# A nanobody against ribosomal protein uL22

A long, positively charged lysine sits next to last in the chain of our target, the bacterial large ribosomal subunit protein uL22. It borders a site made of loops and a partly hydrophobic helix face. All structures and binding effects here are model predictions, and experiments might show something different.

Target: MEARAYLRNARIAPRKVQIVLDLIRNKPVDIALATLELTPKAASPMVAKLLKSAMANAENNHNMNKDDLYVSECFVCPGPIMKRVMPRAQGRAFRILKRTSHITLVVKEKE

Starting nanobody: DVQLQASGGGSVQAGGSLRLSCVASQNIVDTWTMGWYRQVPGSQRERVALIDGPIPLYAGSVEGRFTISRDNAKNSIYLQMNNLKPEDSAVYYCRAMYEGSYWGQGTQVTVSS

Numbering is sequential along each chain and follows no antibody scheme. At the start, the binder's CDR1 loop meets the target's Pro28, CDR2 lies along the helix from Asp30 to Leu38, and CDR3 reaches Lys110. The binder's framework residue Arg47 forms salt bridges with the target's Asp30 and Asp67.

Each candidate makes substitutions in the best design so far, called the reference. Substituted residues are always the binder's, and the residues they contact are the target's.

## The loops facing Pro28 and Lys110

Problem: Met97 packs against Lys110, while Ser101 has no steady contact. What happens with glycine in place of Met97 and arginine in place of Ser101?

Solution: Predicted binding is greatly reduced, and no reliable pose emerges. Glycine has no side chain to pack with, and arginine may add repulsion near the lysine. The reference stays.

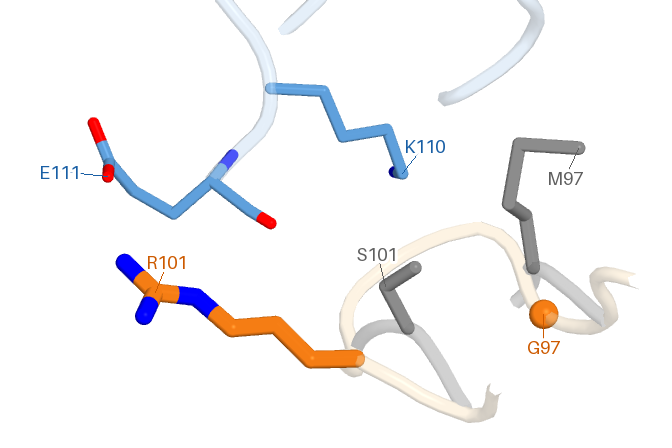
Gly97 and Arg101, overlaid on the reference pose near the target's Lys110 and Glu111, with old side chains gray, new ones orange and target residues blue. Here and below, any dashes link polar atoms that lie close in one sampled model; the description keeps to bonds found in a majority of the models.

Problem: Thr33 rests on Pro28, and Tyr98 only grazes Asn26 and Lys110. How does a candidate fare with leucine in place of Thr33 and glutamine in place of Tyr98?

Solution: It ranks far lower, with its placement uncertain. Leucine may be too large for threonine's spot, though glutamine could also contribute.

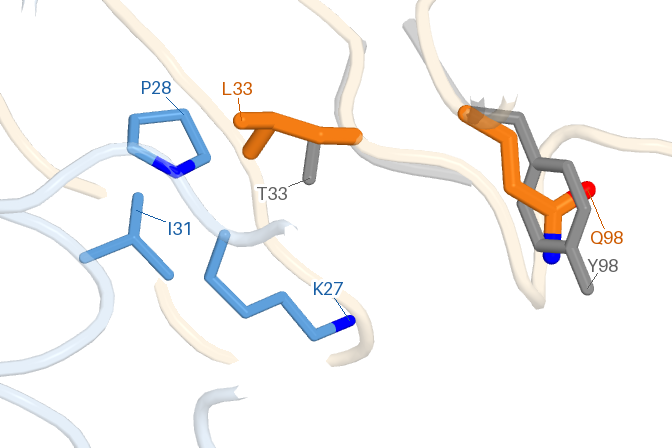
Leu33 and Gln98, overlaid on the reference pose beside the target's Lys27, Pro28 and Ile31.

Problem: Asp52, in CDR2, touches Ile31 and both packs and forms a salt bridge with Lys27. What follows from histidine in place of Asp52 and glutamate in place of Met97, the neighbor of Lys110?

Solution: The predicted effect is negative, and the pose is unresolved. Histidine gives up the charge that pairs with Lys27, and an acid near Lys110 apparently does not compensate.

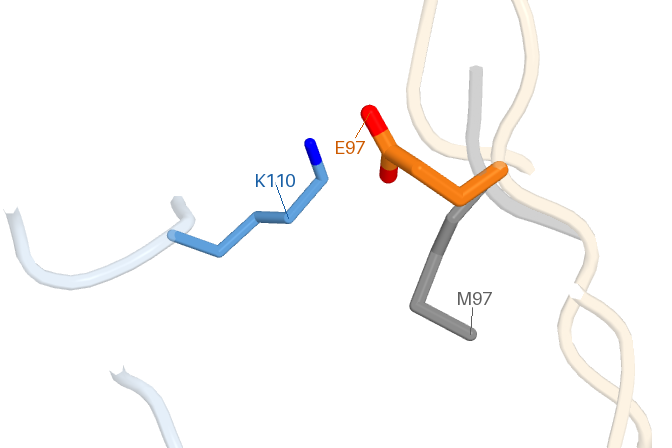
Glu97, overlaid on the reference pose beside the target's Lys110.

Problem: Return to the contact with Pro28 and the light touch on Asn26 and Lys110. What of lysine in place of Thr33 and tryptophan in place of Tyr98?

Solution: This candidate is far inferior by the score and has no dependable pose. Both side chains grow, and lysine brings positive charge toward the target's Lys27, so crowding or repulsion is plausible.

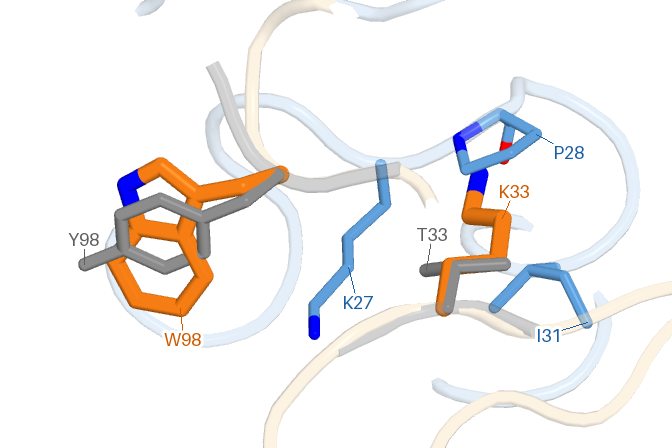
Lys33 and Trp98, overlaid on the reference pose near the target's Lys27, Pro28 and Ile31.

Problem: At the same contacts, what if lysine in place of Thr33 comes with threonine in place of Tyr98?

Solution: Again the candidate ranks far lower, without a settled pose. Large and small residues at position 98 fare alike, which casts suspicion on the shared lysine.

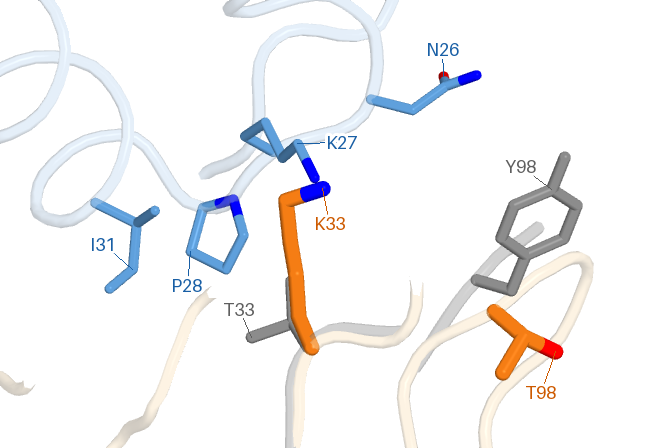
Lys33 and Thr98, overlaid on the reference pose near the target's Asn26, Lys27, Pro28 and Ile31.

Problem: How do those contacts respond to two hydrophobic residues, leucine in place of Thr33 and isoleucine in place of Tyr98?

Solution: The pair is predicted to destabilize the complex severely, and the pose remains doubtful. Enlarging Thr33 is the common thread, although it never occurs alone. We still hold the starting design.

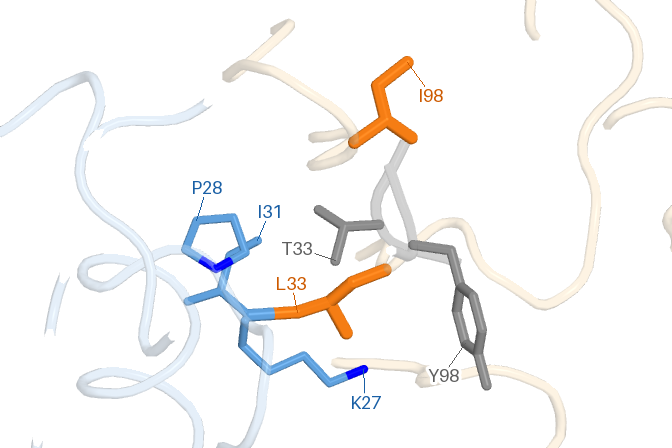
Leu33 and Ile98 with the target's Lys27, Pro28 and Ile31.

## CDR2 and the helix face

Problem: Leu57 lies against Asp30 and Ile31. What comes of proline in place of Leu57, with leucine in place of the noncontacting Ser101?

Solution: Predicted binding falls sharply, with no trustworthy pose. Proline restricts the backbone and may distort CDR2, but the second substitution cannot be excused.

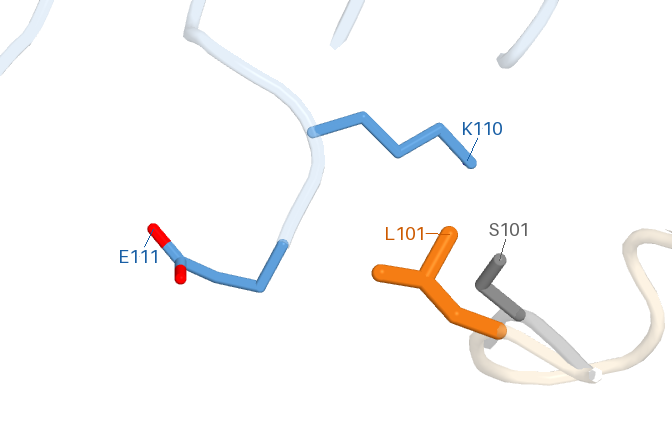
Leu101, overlaid on the reference pose near the target's Lys110 and Glu111.

Problem: Ile55 covers Ala34, Thr35 and Leu38, while Asp52 pairs with Lys27. What about tyrosine in place of Asp52 and glutamine in place of Ile55?

Solution: The predicted effect is strongly negative, and no clear pose is found. The candidate removes a charge pair and offers a polar amide to a largely hydrophobic patch, and either could be costly.

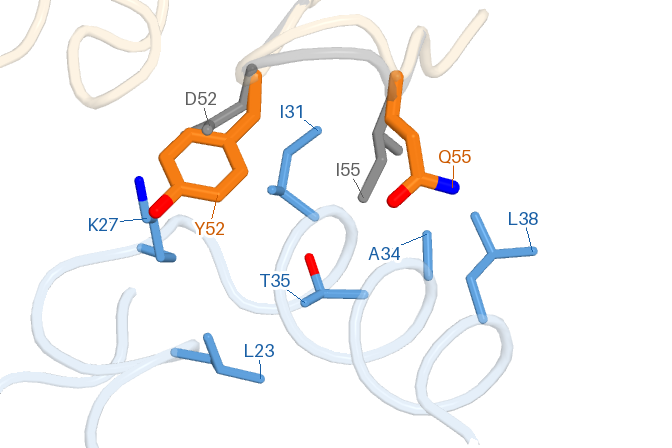
Tyr52 and Gln55, overlaid on the reference pose near the target's Lys27, Ile31, Ala34, Thr35 and Leu38.

Problem: Leu50 sits against Pro28 and Ile31. How does methionine in place of Leu50 fare alongside arginine in place of Ser101, which lacks a steady partner?

Solution: It ranks far lower and cannot be placed with confidence. Branched leucine may fit better than flexible methionine, but Arg101 also appears in an earlier losing candidate. The reference is unchanged.

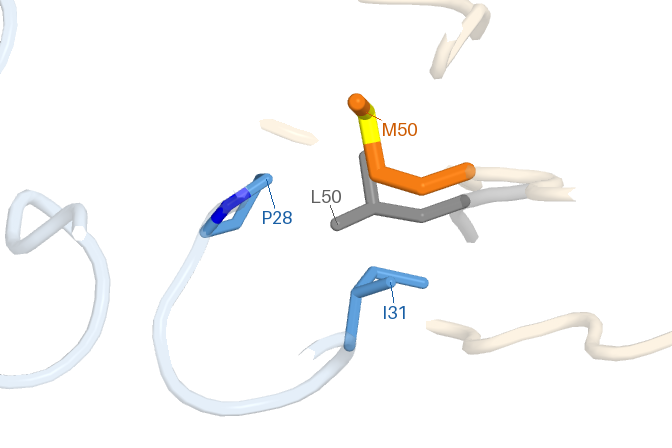
Met50 with the target's Pro28 and Ile31.

## The helix face and its margins

Problem: Neither Ile28 in CDR1 nor Pro56 in CDR2 steadily touches the target. What is the effect of valine in place of Ile28 and lysine in place of Pro56?

Solution: Predicted binding is greatly improved, and this becomes the reference. Neither new residue makes a steady contact. Ile55 now also reaches Ile31, while Asp52 stops packing on Lys27 but keeps its salt bridge. Removing proline may let CDR2 settle differently, though the contacts hardly explain so large a gain.

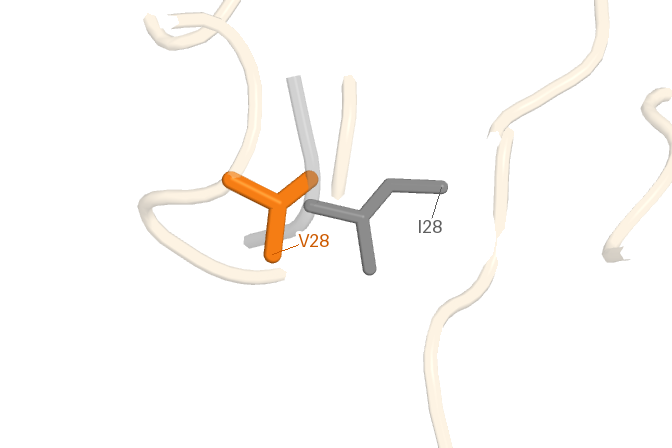
Valine in place of the binder's Ile28, with no target residue close enough to draw.

Problem: The binder's Thr31 brushes Lys27, and Ile55 spans Ile31, Ala34, Thr35 and Leu38. What happens with tyrosine in place of both Thr31 and Ile55?

Solution: The candidate is far inferior by the score, with no reliable pose. An aromatic ring may fit the helix face less well than compact isoleucine, or Tyr31 may crowd the edge.

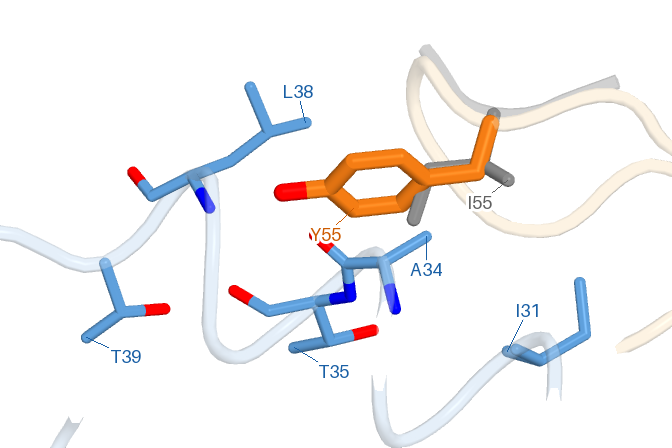
Tyr55, overlaid on the reference pose beside the target's Ile31, Ala34, Thr35, Leu38 and Thr39.

Problem: Leu57 still contacts Asp30 and Ile31, and Tyr98 skims Asn26. What about isoleucine in place of Leu57 and glycine in place of Tyr98?

Solution: The pair is predicted to stabilize the complex and is carried forward. Both positions keep their contacts, and Thr33 gains one with Ile31. The tyrosine ring seems dispensable, which strengthens the suspicion that the earlier losses came from position 33.

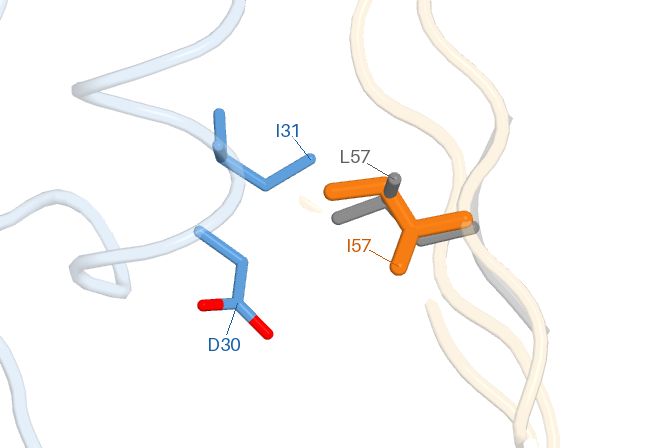
Ile57 with the target's Asp30 and Ile31.

Problem: Asp52 pairs with Lys27, and Ile55 covers the helix. What results from isoleucine in place of Asp52 and glutamate in place of Ile55?

Solution: Predicted binding drops steeply, and the pose becomes uncertain. The acid probably now sits where it is least useful, facing Ala34 and Leu38 instead of a lysine.

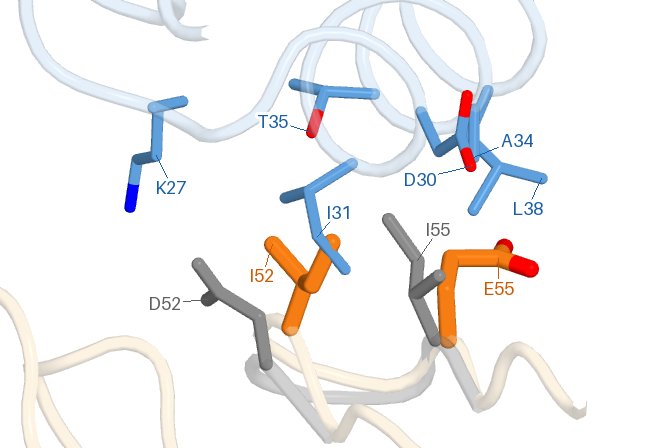
Ile52 and Glu55, overlaid on the reference pose near the target's Lys27, Ile31, Ala34, Thr35 and Leu38.

## From the helix to the target's tail

Problem: With Ile55 on the helix and Gly98 just reaching Asn26, how do methionine in place of Ile55 and proline in place of Gly98 fare?

Solution: The candidate ranks lower. Met55 keeps Ala34 and Leu38 but loses Ile31 and Thr35, and Thr33 also leaves Ile31. Pro98 makes a backbone hydrogen bond to Lys110, and the binder's Arg95 trades packing on Lys110 for polar bonds to Asp68 and Glu111. Those gains apparently do not repay the lost packing.

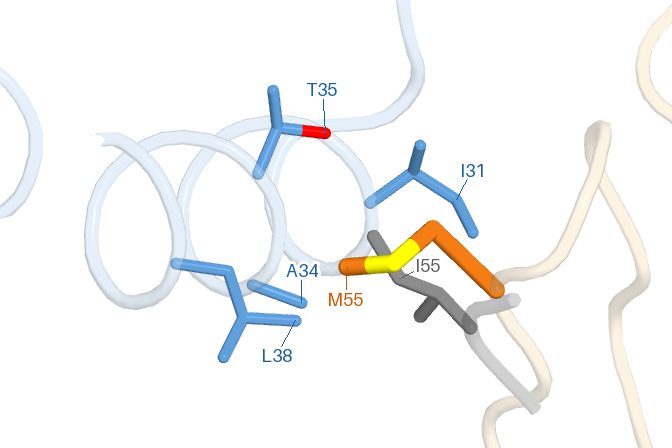
Met55 with the target's Ile31, Ala34, Thr35 and Leu38.

Problem: Thr33 touches Pro28 and Ile31, and Arg95 in CDR3 lies against Lys110. What of tyrosine in place of Thr33 and methionine in place of Arg95?

Solution: The predicted effect is strongly negative. Tyr33 keeps both contacts and adds a hydrogen bond to Lys110, but Met95 has no steady partner. Arg47 loses its packing on Asp67, as does Ile55 on Ile31. The larger residue at position 33 may shift the binder, or the lost contact at 95 may matter.

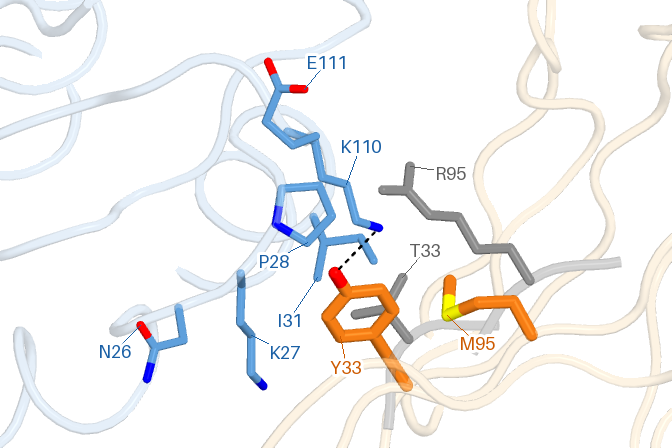
Tyr33 and Met95 near the target's Lys27, Pro28, Ile31, Lys110 and Glu111.

Problem: The binder's Val28 and Asp30 have no steady contacts. What follows from isoleucine in place of Val28 and asparagine in place of Asp30?

Solution: Predicted binding is essentially unchanged, so the reference stays. Neither new residue engages the target. Since restoring isoleucine shows no evident cost, Lys56 is the likelier source of the earlier gain.

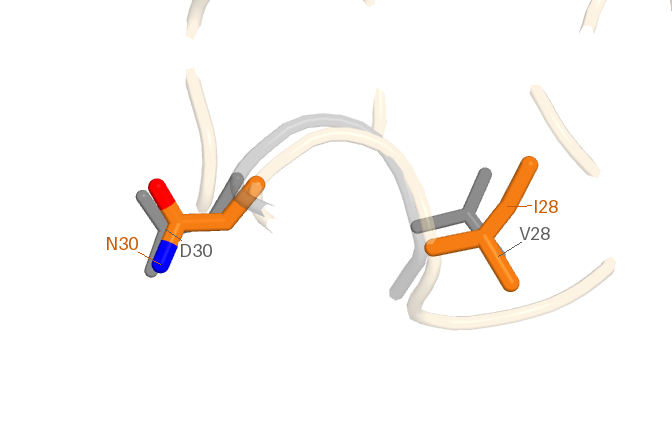
The binder's Ile28 and Asn30, with no target residue close enough to draw.

Problem: Leu50 contacts Pro28 and Ile31, and Met97 contacts Lys110. What about lysine in place of Leu50 and tyrosine in place of Met97?

Solution: This candidate is inferior by the score. Lys50 leaves Pro28 and forms a salt bridge with Asp30, while Tyr97 touches Pro28 and Lys110, and Gly98 hydrogen bonds to Lys110 through its backbone. However, Arg47 loses Asp67, salt bridge included, and Ile55 loses Ile31. The new charge pair may come at the expense of an established one.

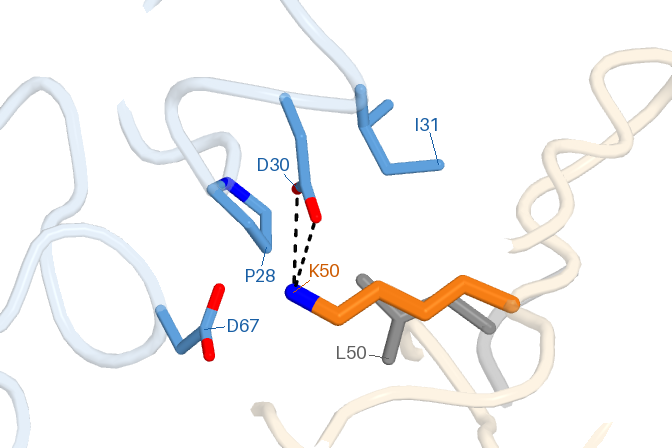
Lys50 with the target's Pro28, Asp30, Ile31 and Asp67.

Problem: Ile57 rests on Asp30 and Ile31, and Arg95 on Lys110. What happens with asparagine in place of Ile57 and tryptophan in place of Arg95?

Solution: Predicted binding is improved, and both substitutions are kept. Trp95 packs against Pro28 and Lys110, and in the framework Tyr37 packs and hydrogen bonds with Lys110 while Gln44 meets Asn65. Asn57 only grazes its partners, Thr33 loses Ile31, and Ile55 loses Ile31 and Ala34. A broad, uncharged ring plausibly suits the proline and the lysine's hydrocarbon stem, though its effect is not isolated.

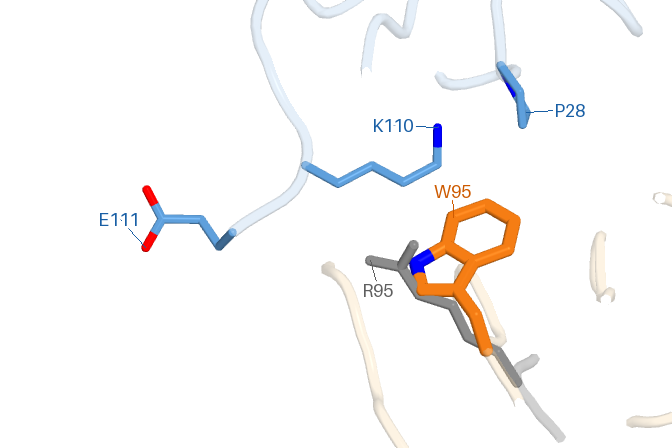
Trp95 with the target's Pro28, Lys110 and Glu111.

## What the target asks of a binder

That candidate is the best overall, ranking far higher than the start with a confidently predicted interface. It carries Val28, Lys56, Asn57, Trp95 and Gly98.

Final nanobody: DVQLQASGGGSVQAGGSLRLSCVASQNVVDTWTMGWYRQVPGSQRERVALIDGPIKNYAGSVEGRFTISRDNAKNSIYLQMNNLKPEDSAVYYCWAMGEGSYWGQGTQVTVSS

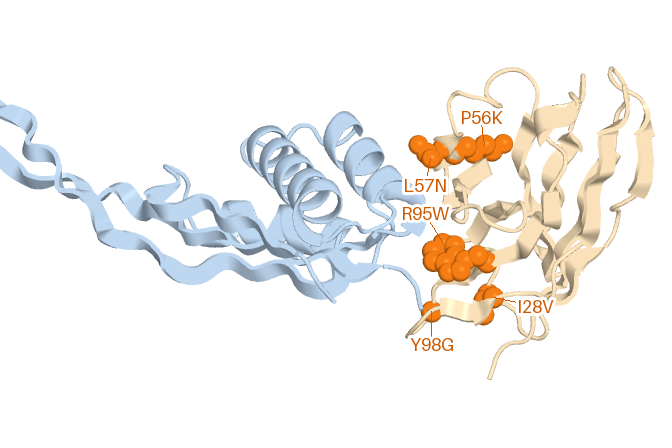
The final complex, with the target pale blue, the binder pale orange and side chains that differ from the start as orange spheres.

The predictions favor surrounding the target's Lys110 with aromatic residues, here Tyr37, Trp95 and Trp103, while Met97 now rests on the target's Tyr70. Around the target's Pro28 and Ile31 they favor a small threonine at binder position 33 and leucine at 50. Branched, hydrophobic Ile55 suits the helix at Thr35 and Leu38.

Complementary charges complete the modelled interface. The binder's Asp52 pairs with the target's Lys27, Arg47 with Asp30 and Asp67, and Arg45 with Asp68. Binder positions 57 and 98 accept less bulk, and lysine appears preferable to proline at 56.

The predictions argue against enlarging Thr33, removing the acid at 52, or replacing Leu50, Ile55, Met97 or Ser101 with the residues tried, although all this evidence comes from paired substitutions. They also discourage pursuing a new hydrogen bond or salt bridge without checking which contacts are lost elsewhere.